Student: The target is a beta-glucosidase from Marasmiineae, possibly a single domain of it: MFPFGFGLSYSTFEYSALKCSAISPEGNFTVTFTIKNTSNVYGREVAQIYISDDEVSLPRAQRELKGFKKVALRPGESKTAEVHLDRDALGFYDERRGEWVSEKGIFSVFVGASSEEIKLKESIELVHGLSWRGL

The starting design is an 88-residue minibinder: GVEIVDARYASPNEMVFVVYAKSKEKDPGENDTLSFKVGDKDIKAVSPSDDDVIMVKLYIFKGRRLLAPAAVLVELGGSVVVPMKLKQ

Predicted starting complex, target first:
């Protein structure tokens, strides 16, 4: 099966300038990056954001889709994408507690054209864990 | 089977649609899937923008156990098909 977006465009894109804000006490942060159309044709790109926990206490998926941004770019055009994420981006469900939990530690943020085509990576630190109820 | 308990956009300003479901008595096998469309009569959704791509987050619970969390990108009106695999 092909990932989302595979084979949809003759345009080519360059990703750069990945930056993540500090994580607020409520668990909010922004992921910012730039996309440039490096081809000579108009094209659209759906940039995808994946996050993995580098230090886990419970099993969880290594990379989880957490956000995306669709951009339309003329040849040579660059746009900066800003994606707002909340505490859910870093959380996992702890069955023993019946709660969602984010644990302090280092997370990797990946930005790419698909789950198999990662272009940028940065680390972020959650300095205080959170827990919350959800269903 | 599964019962959809809640399905809505996570935020009025984001293209993220969240589906919470409960699994019935039987555990799904490795080949079991859940299929649904966003925007039909069982799961109502209207895009908050002209954009046609959304992220669908699916959470399936059996009691307090989370069976198969999934997140996928889809176009509105399209089918979402996700595996219902159990974690070890």
């Amino acid at each position: 099966m092909f990932p989302f977006g595979f084979g949809l465009s003759y345009s080519t894109f360059e990703y750069s300038a990945l930056k993540c804000s500090a994580i607020s006490p409520e668990g909010n942060f922004t992921v910012t990056f730039t996309i440039k159309n490096t081809s000579n044709v108009y094209g659209r790109e759906v940039a995808q954001i994946y996050i993995s926990d580098d230090e886990v206490s419970l099993p969880r998926a290594q990379r989880e889709l957490k956000g995306f941004k669709k951009v339309a770019l003329r040849p040579g055009e660059s746009k900066t994408a800003e994606v707002h994420l909340d505490r859910d981006a870093l959380g996992f469900y702890d069955e023993r507690r019946g709660e969602w939990v984010s644990e302090k530690g280092i997370f990797s943020v990946f930005v790419g054209a698909s789950s198999e085509e990662i272009k940028l990576k940065e680390s972020i630190e959650l300095v205080h864990g959170l827990s919350w109820r959800g269903l | 089977g599964v019962e959809i308990v809640d399905a809505r956009y996570a935020s009025p300003n984001e293209m993220v649609f969240v589906v919470y479901a409960k699994s019935k008595e039987k555990d799904p096998g490795e080949n079991d899937t859940l299929s649904f469309k966003v925007g039909d009569k069982d799961i109502k959704a209207v895009s908050p923008s002209d954009d046609d791509v959304i992220m669908v987050k699916l959470y399936i619970f059996k009691g307090r156990r989370l069976l198969a969390p999934a997140a996928v990108l889809v176009e509105l009106g399209g089918s979402v098909v996700v595996p219902m695999k159990l974690k070890q």

Where do they meet?

Tutor: All structures and outcomes here come from computation, not experiment. Binder strands 5 and 6 lie against the target, with V53, M55, A71 and L73 around target L65 and F68. Binder Y59, F61 and L66 cover target Y93 and W100, binder R64 and R65 sit along target Y93 to R97, and binder D52 pairs with target K70.

Student: What does M15E do, in binder strand 2?

Tutor: It ranks far worse than the start. M15 has no persistent target contact, yet the mutant cannot be placed reliably on the target. Contacts don't explain this; perhaps the charge disturbs the binder's fold.

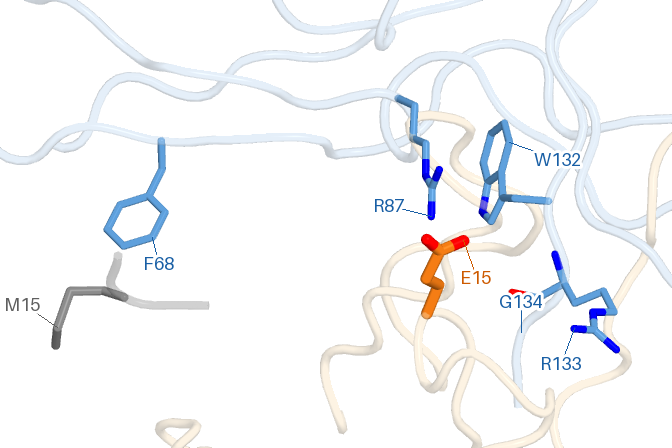
M15E is overlaid on the earlier pose near target F68, R87 and W132, with the old side chain gray, the new one orange and target residues blue. In every panel, a dashed line is a polar contact in that particular model; only those that persist from model to model count as bonds in the text.

Student: And E14Q/A71W/L73S?

Tutor: Far worse too, with an uncertain binding position. E14, in strand 2, has no lasting contact. In strand 6, A71 rests on target L65, and L73 on target F4, Q48, L65 and F68. Tryptophan may crowd this patch and serine may leave it uncovered, but their effects can't be separated.

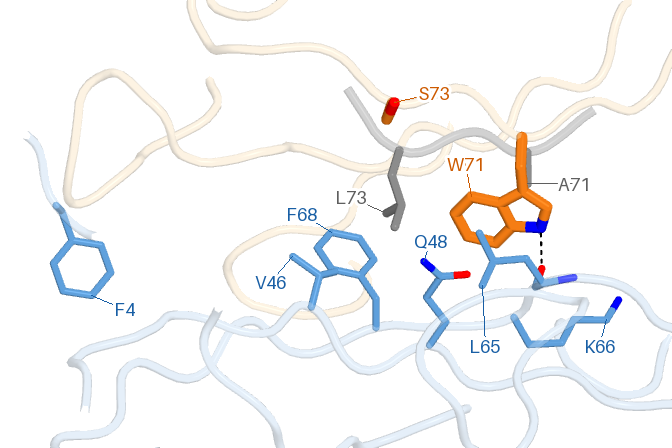
L73S and A71W are shown with target F4, Q48, L65 and F68.

Student: What about L73M alone?

Tutor: This mutant also ranks far worse than the start, and no dependable pose emerges. Methionine is still hydrophobic, so the patch around target L65 and F68 may need leucine's branched shape.

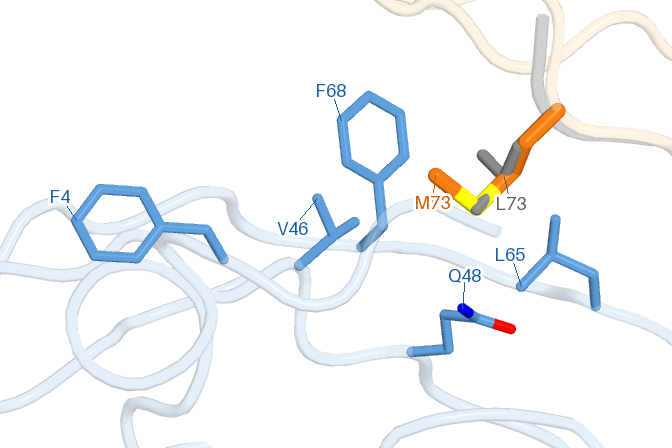
L73M is shown with target F4, V46, Q48, L65 and F68.

Student: How does P69K fare, in strand 6?

Tutor: It ranks better and becomes the running best. Proline makes no sustained contact, whereas lysine forms a salt bridge with target E64 and lies against target W100, though close to the positive target K66. The new contacts may help, and so may removing proline, which lacks a backbone NH and fits strands poorly.

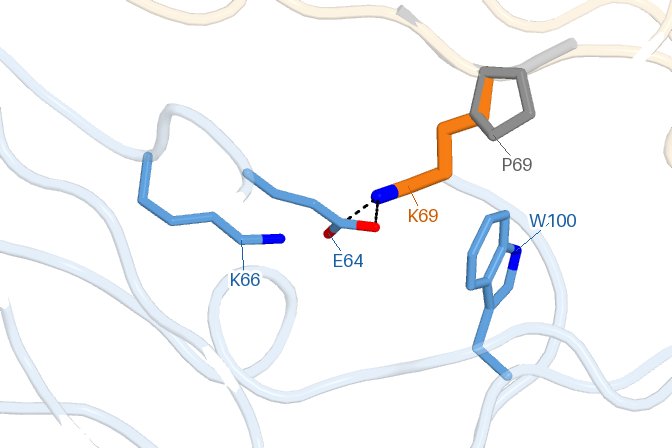
P69K is shown with target E64, K66 and W100.

Student: With K69 in place, what about L66F in the same strand?

Tutor: That ranks worse, so leucine stays. Both residues touch target Y93 and make a backbone hydrogen bond to target E95, and phenylalanine adds packing on target E95 and W100. However, binder R64 loses its backbone bond to target Y93, while binder R65 and K69 lose their packing on target E95 and W100, respectively. The larger ring seems to displace its neighbors.

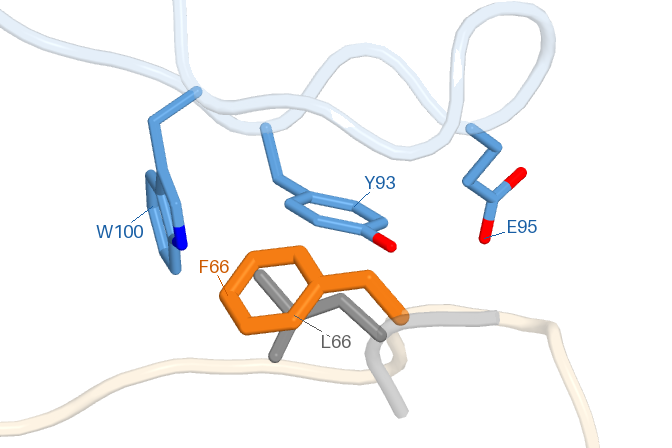
L66F is shown with target Y93, E95 and W100.

Student: And V53G, in strand 5?

Tutor: It ranks far worse than the running best. Valine sits against target F68, which glycine only grazes, and binder L73 loses contact with target Q48 and L65. Removing a branched, strand-favoring side chain probably loosens the surrounding hydrophobic cluster.

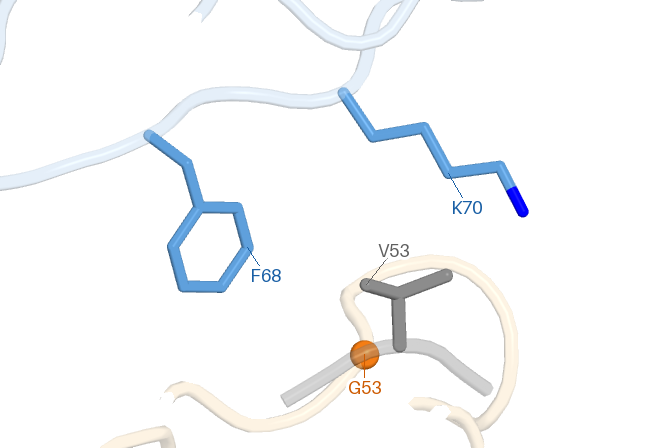
V53G is shown with target F68 and K70.

Student: What happens with N31P/K62E/L66F?

Tutor: The combination ranks worse. Binder positions 31, in a loop, and 62, in strand 5, have no stable target contact before or after. F66 again adds target W100, and binder R64 again loses its backbone bond to target Y93. Since L66F alone ranks worse, it could account for this result.

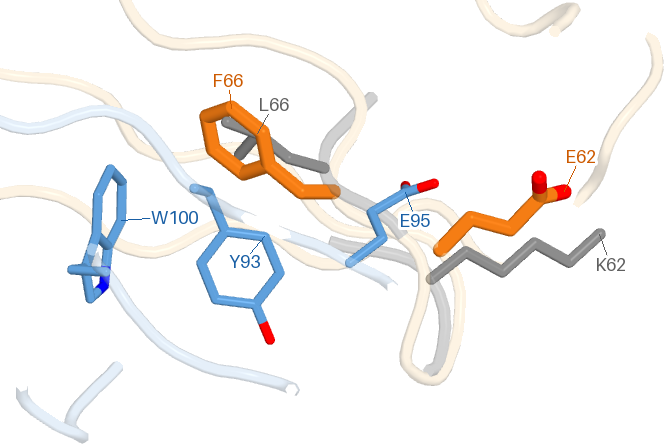
L66F and K62E are shown with target Y93, E95 and W100.

Student: What about reversing a charge in strand 3, with D32R?

Tutor: The ranking is about the same, so D32 stays. Neither residue engages the target. Elsewhere, binder K44 and V46 gain packing on target L135, and binder V53 on target K70. Binder R8 loses its hydrogen bond to the target L135 backbone, and binder N13 leaves target F68. These exchanges may simply cancel.

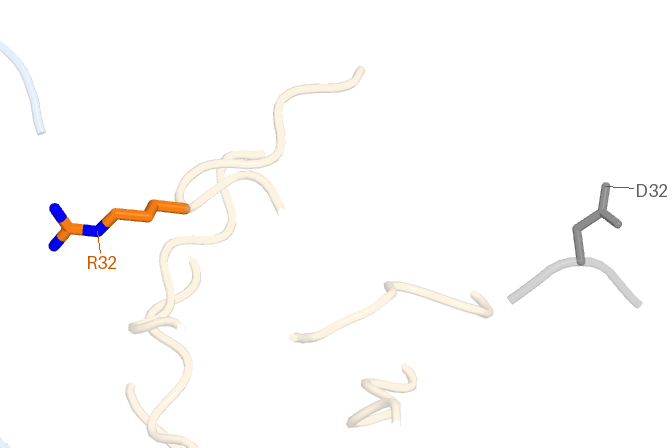
D32R is shown with the old binder overlaid on the new pose and no target residue near enough to draw.

Student: And A7V/N13S/K87R?

Tutor: This mutant ranks better, and all three substitutions join the running best. Position 7, in strand 1, stays off the interface. In the loops, S13 gives up asparagine's contact with target F68, while R87 gains a salt bridge to target E95. At target L135, packing by binder K44 appears and the bond from binder R8 disappears. The salt bridge is a tempting explanation, but no substitution is isolated here.

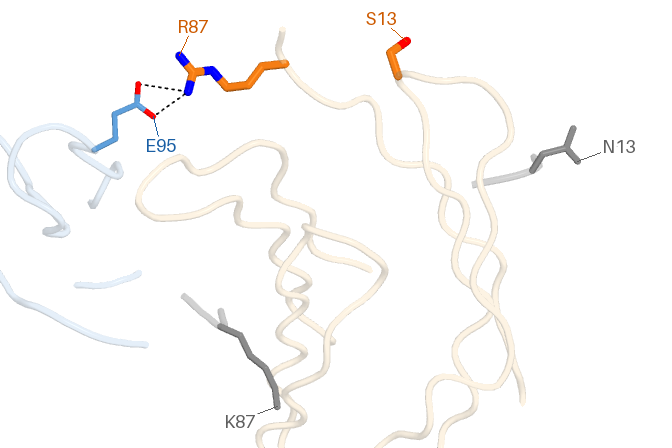
N13S and K87R are shown with target E95, the old binder overlaid on the new pose.

Student: Then what does the reversal R87K do?

Tutor: It ranks about level, and R87 is kept. Lysine now makes the same salt bridge with target E95. Either positive residue seems to serve, so arginine itself is unlikely to explain the previous gain.

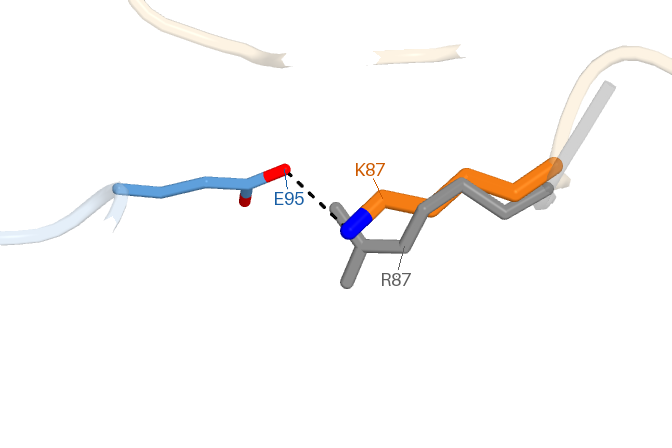
R87K is shown with target E95.

Student: How does V53A compare?

Tutor: Worse than the running best. Alanine loses valine's contact with target F68, and a new salt bridge between binder E75 and target K70 doesn't compensate. Together with glycine's larger drop, this suggests that the position needs enough hydrophobic bulk to reach the ring.

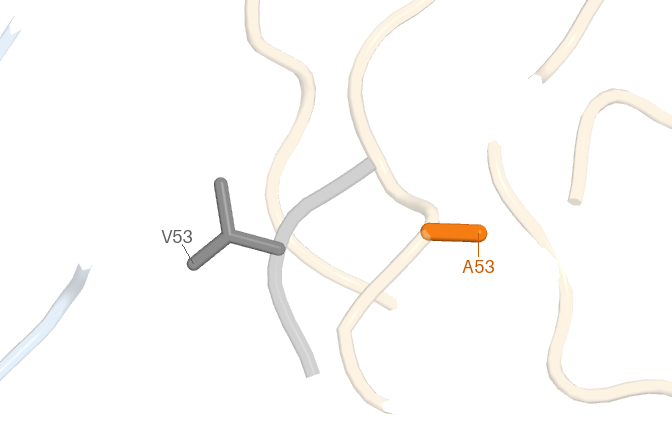
V53A is shown with the old binder overlaid on the new pose and no target residue within drawing range.

Student: What about K57W, in strand 5?

Tutor: It ranks worse. Lysine only brushes target D88, whereas tryptophan lies against target K66 and D88 and hydrogen-bonds to the target L65 backbone. Binder S49 also reaches target F68, while binder K69 leaves both target W100 and the like-charged target K66. The contacts don't clearly explain the drop: a busier interface need not rank better.

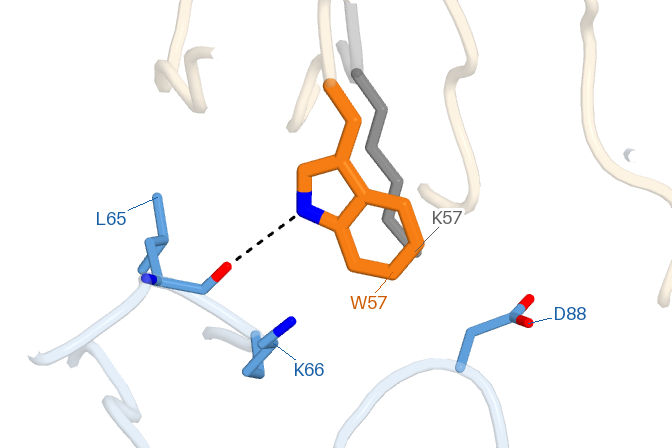
K57W is shown with target L65, K66 and D88.

Student: And R64L, in the loop between strands 5 and 6?

Tutor: That mutant ranks far worse. The backbone bond to target Y93 survives, but leucine cannot replace arginine's hydrogen bonds to the backbone of target R96 and R97. Contacts also rearrange around target F68 and L135. Arginine's long, polar side chain probably helps secure this target loop.

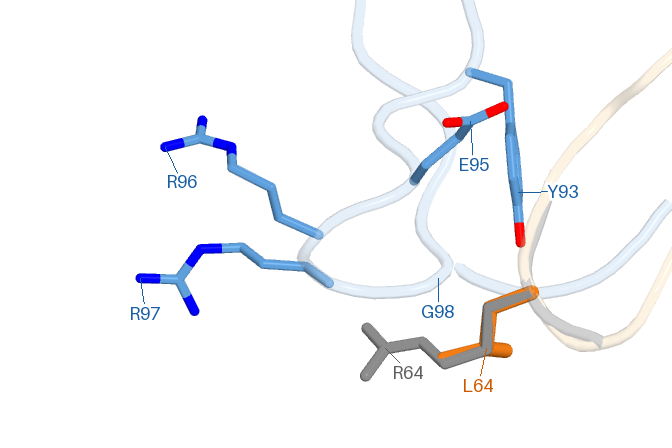
R64L is shown with target Y93, E95, R96, R97 and G98.

Student: What does F61L/R65N/R87N give?

Tutor: A far worse ranking, and a shifted pose. In strand 5, L61 still meets target Y93, as phenylalanine does. But R65, in strand 6, and R87 both form salt bridges with target E95, whereas N65 scarcely reaches it and N87 loses contact. Binder K44 and Y59 also leave target L135. Losing positive charge beside target E95 is a plausible cause, though the missing aromatic ring may matter too.

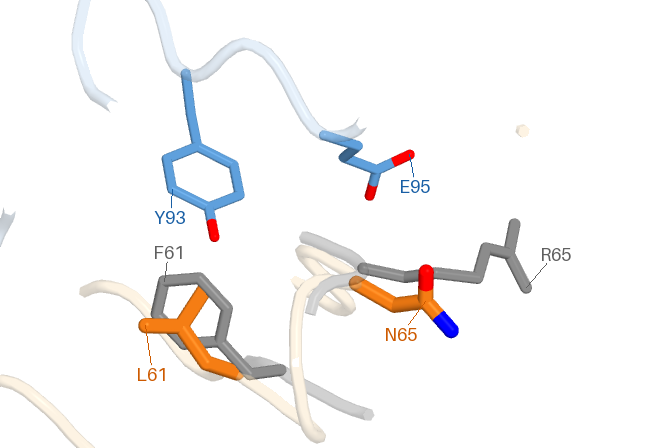
F61L and R65N are shown with target Y93 and E95.

Student: How about P48V, in strand 4?

Tutor: It ranks better and is carried forward. Proline has no regular contact, and valine only skims target F68. The larger change is at nearby binder D50, which now lies against target F68 and K69 and forms a salt bridge with that lysine. The binder's own K69 loses its packing on target W100. Replacing proline with strand-friendly valine may let this segment settle against the target.

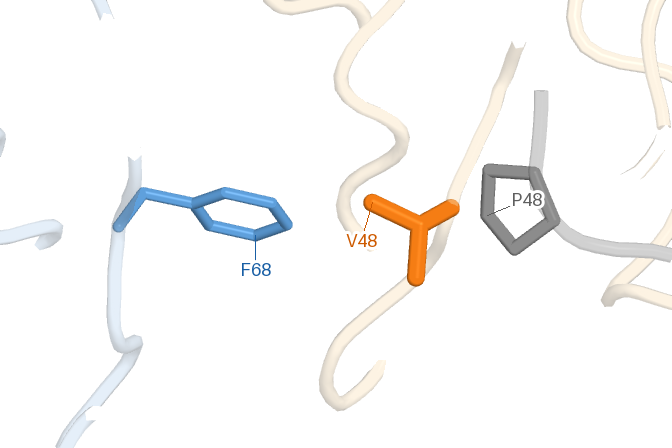
P48V is shown with target F68.

Student: And K69Y on the binder?

Tutor: The ranking is essentially unchanged, so lysine stays. Tyrosine makes only glancing contact with target E64, L65 and K66, giving up both the salt bridge to E64 and the like-charge approach to K66. These may offset each other, or the earlier gain at this position may come mainly from removing proline.

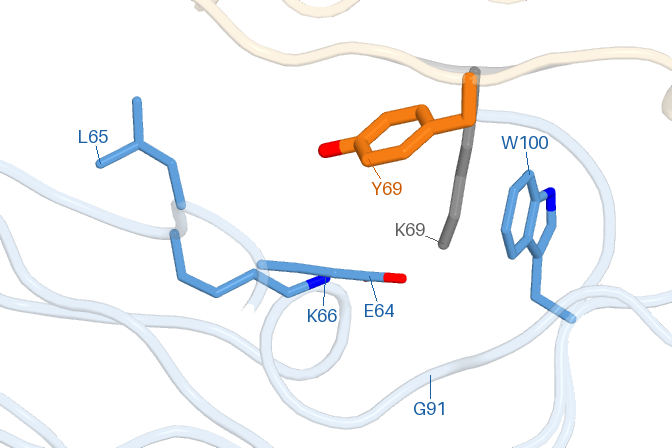
K69Y is shown with target E64, L65, K66, G91 and W100.

Student: Which design is best overall?

Tutor: The one carrying A7V/N13S/P48V/P69K/K87R, which ranks far better than the start and has a confidently predicted interface: GVEIVDVRYASPSEMVFVVYAKSKEKDPGENDTLSFKVGDKDIKAVSVSDDDVIMVKLYIFKGRRLLAKAAVLVELGGSVVVPMKLRQ

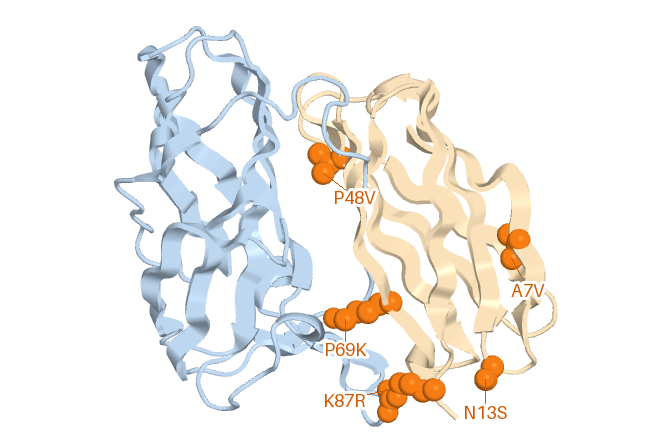
The whole final complex is shown with the target pale blue, the binder pale orange and side chains that differ from the start as orange spheres.

Student: So what does this target want from a binder?

Tutor: The predictions favor a closely fitted hydrophobic surface over target L65 and F68, with valine at binder position 53 and leucine at 73. Binder M55 and A71 complete it, although neither is varied alone. At target Y93, they favor binder L66 over phenylalanine, with binder F61 alongside.

Around that core, they favor arginine at binder position 64 and probably positive side chains near target E95, from binder R65 and either arginine or lysine at 87. In the best design, acidic binder D50 and D52 pair with target K69 and K70. Binder strand positions 48 and 69 rank better without proline: valine suits the first, and lysine or tyrosine the second.

On the binder, the predictions argue against shrinking V53, putting methionine at 73, leucine at 64 or glutamate at 15, and adding large aromatic rings at 57 or 66, even when those rings make new contacts.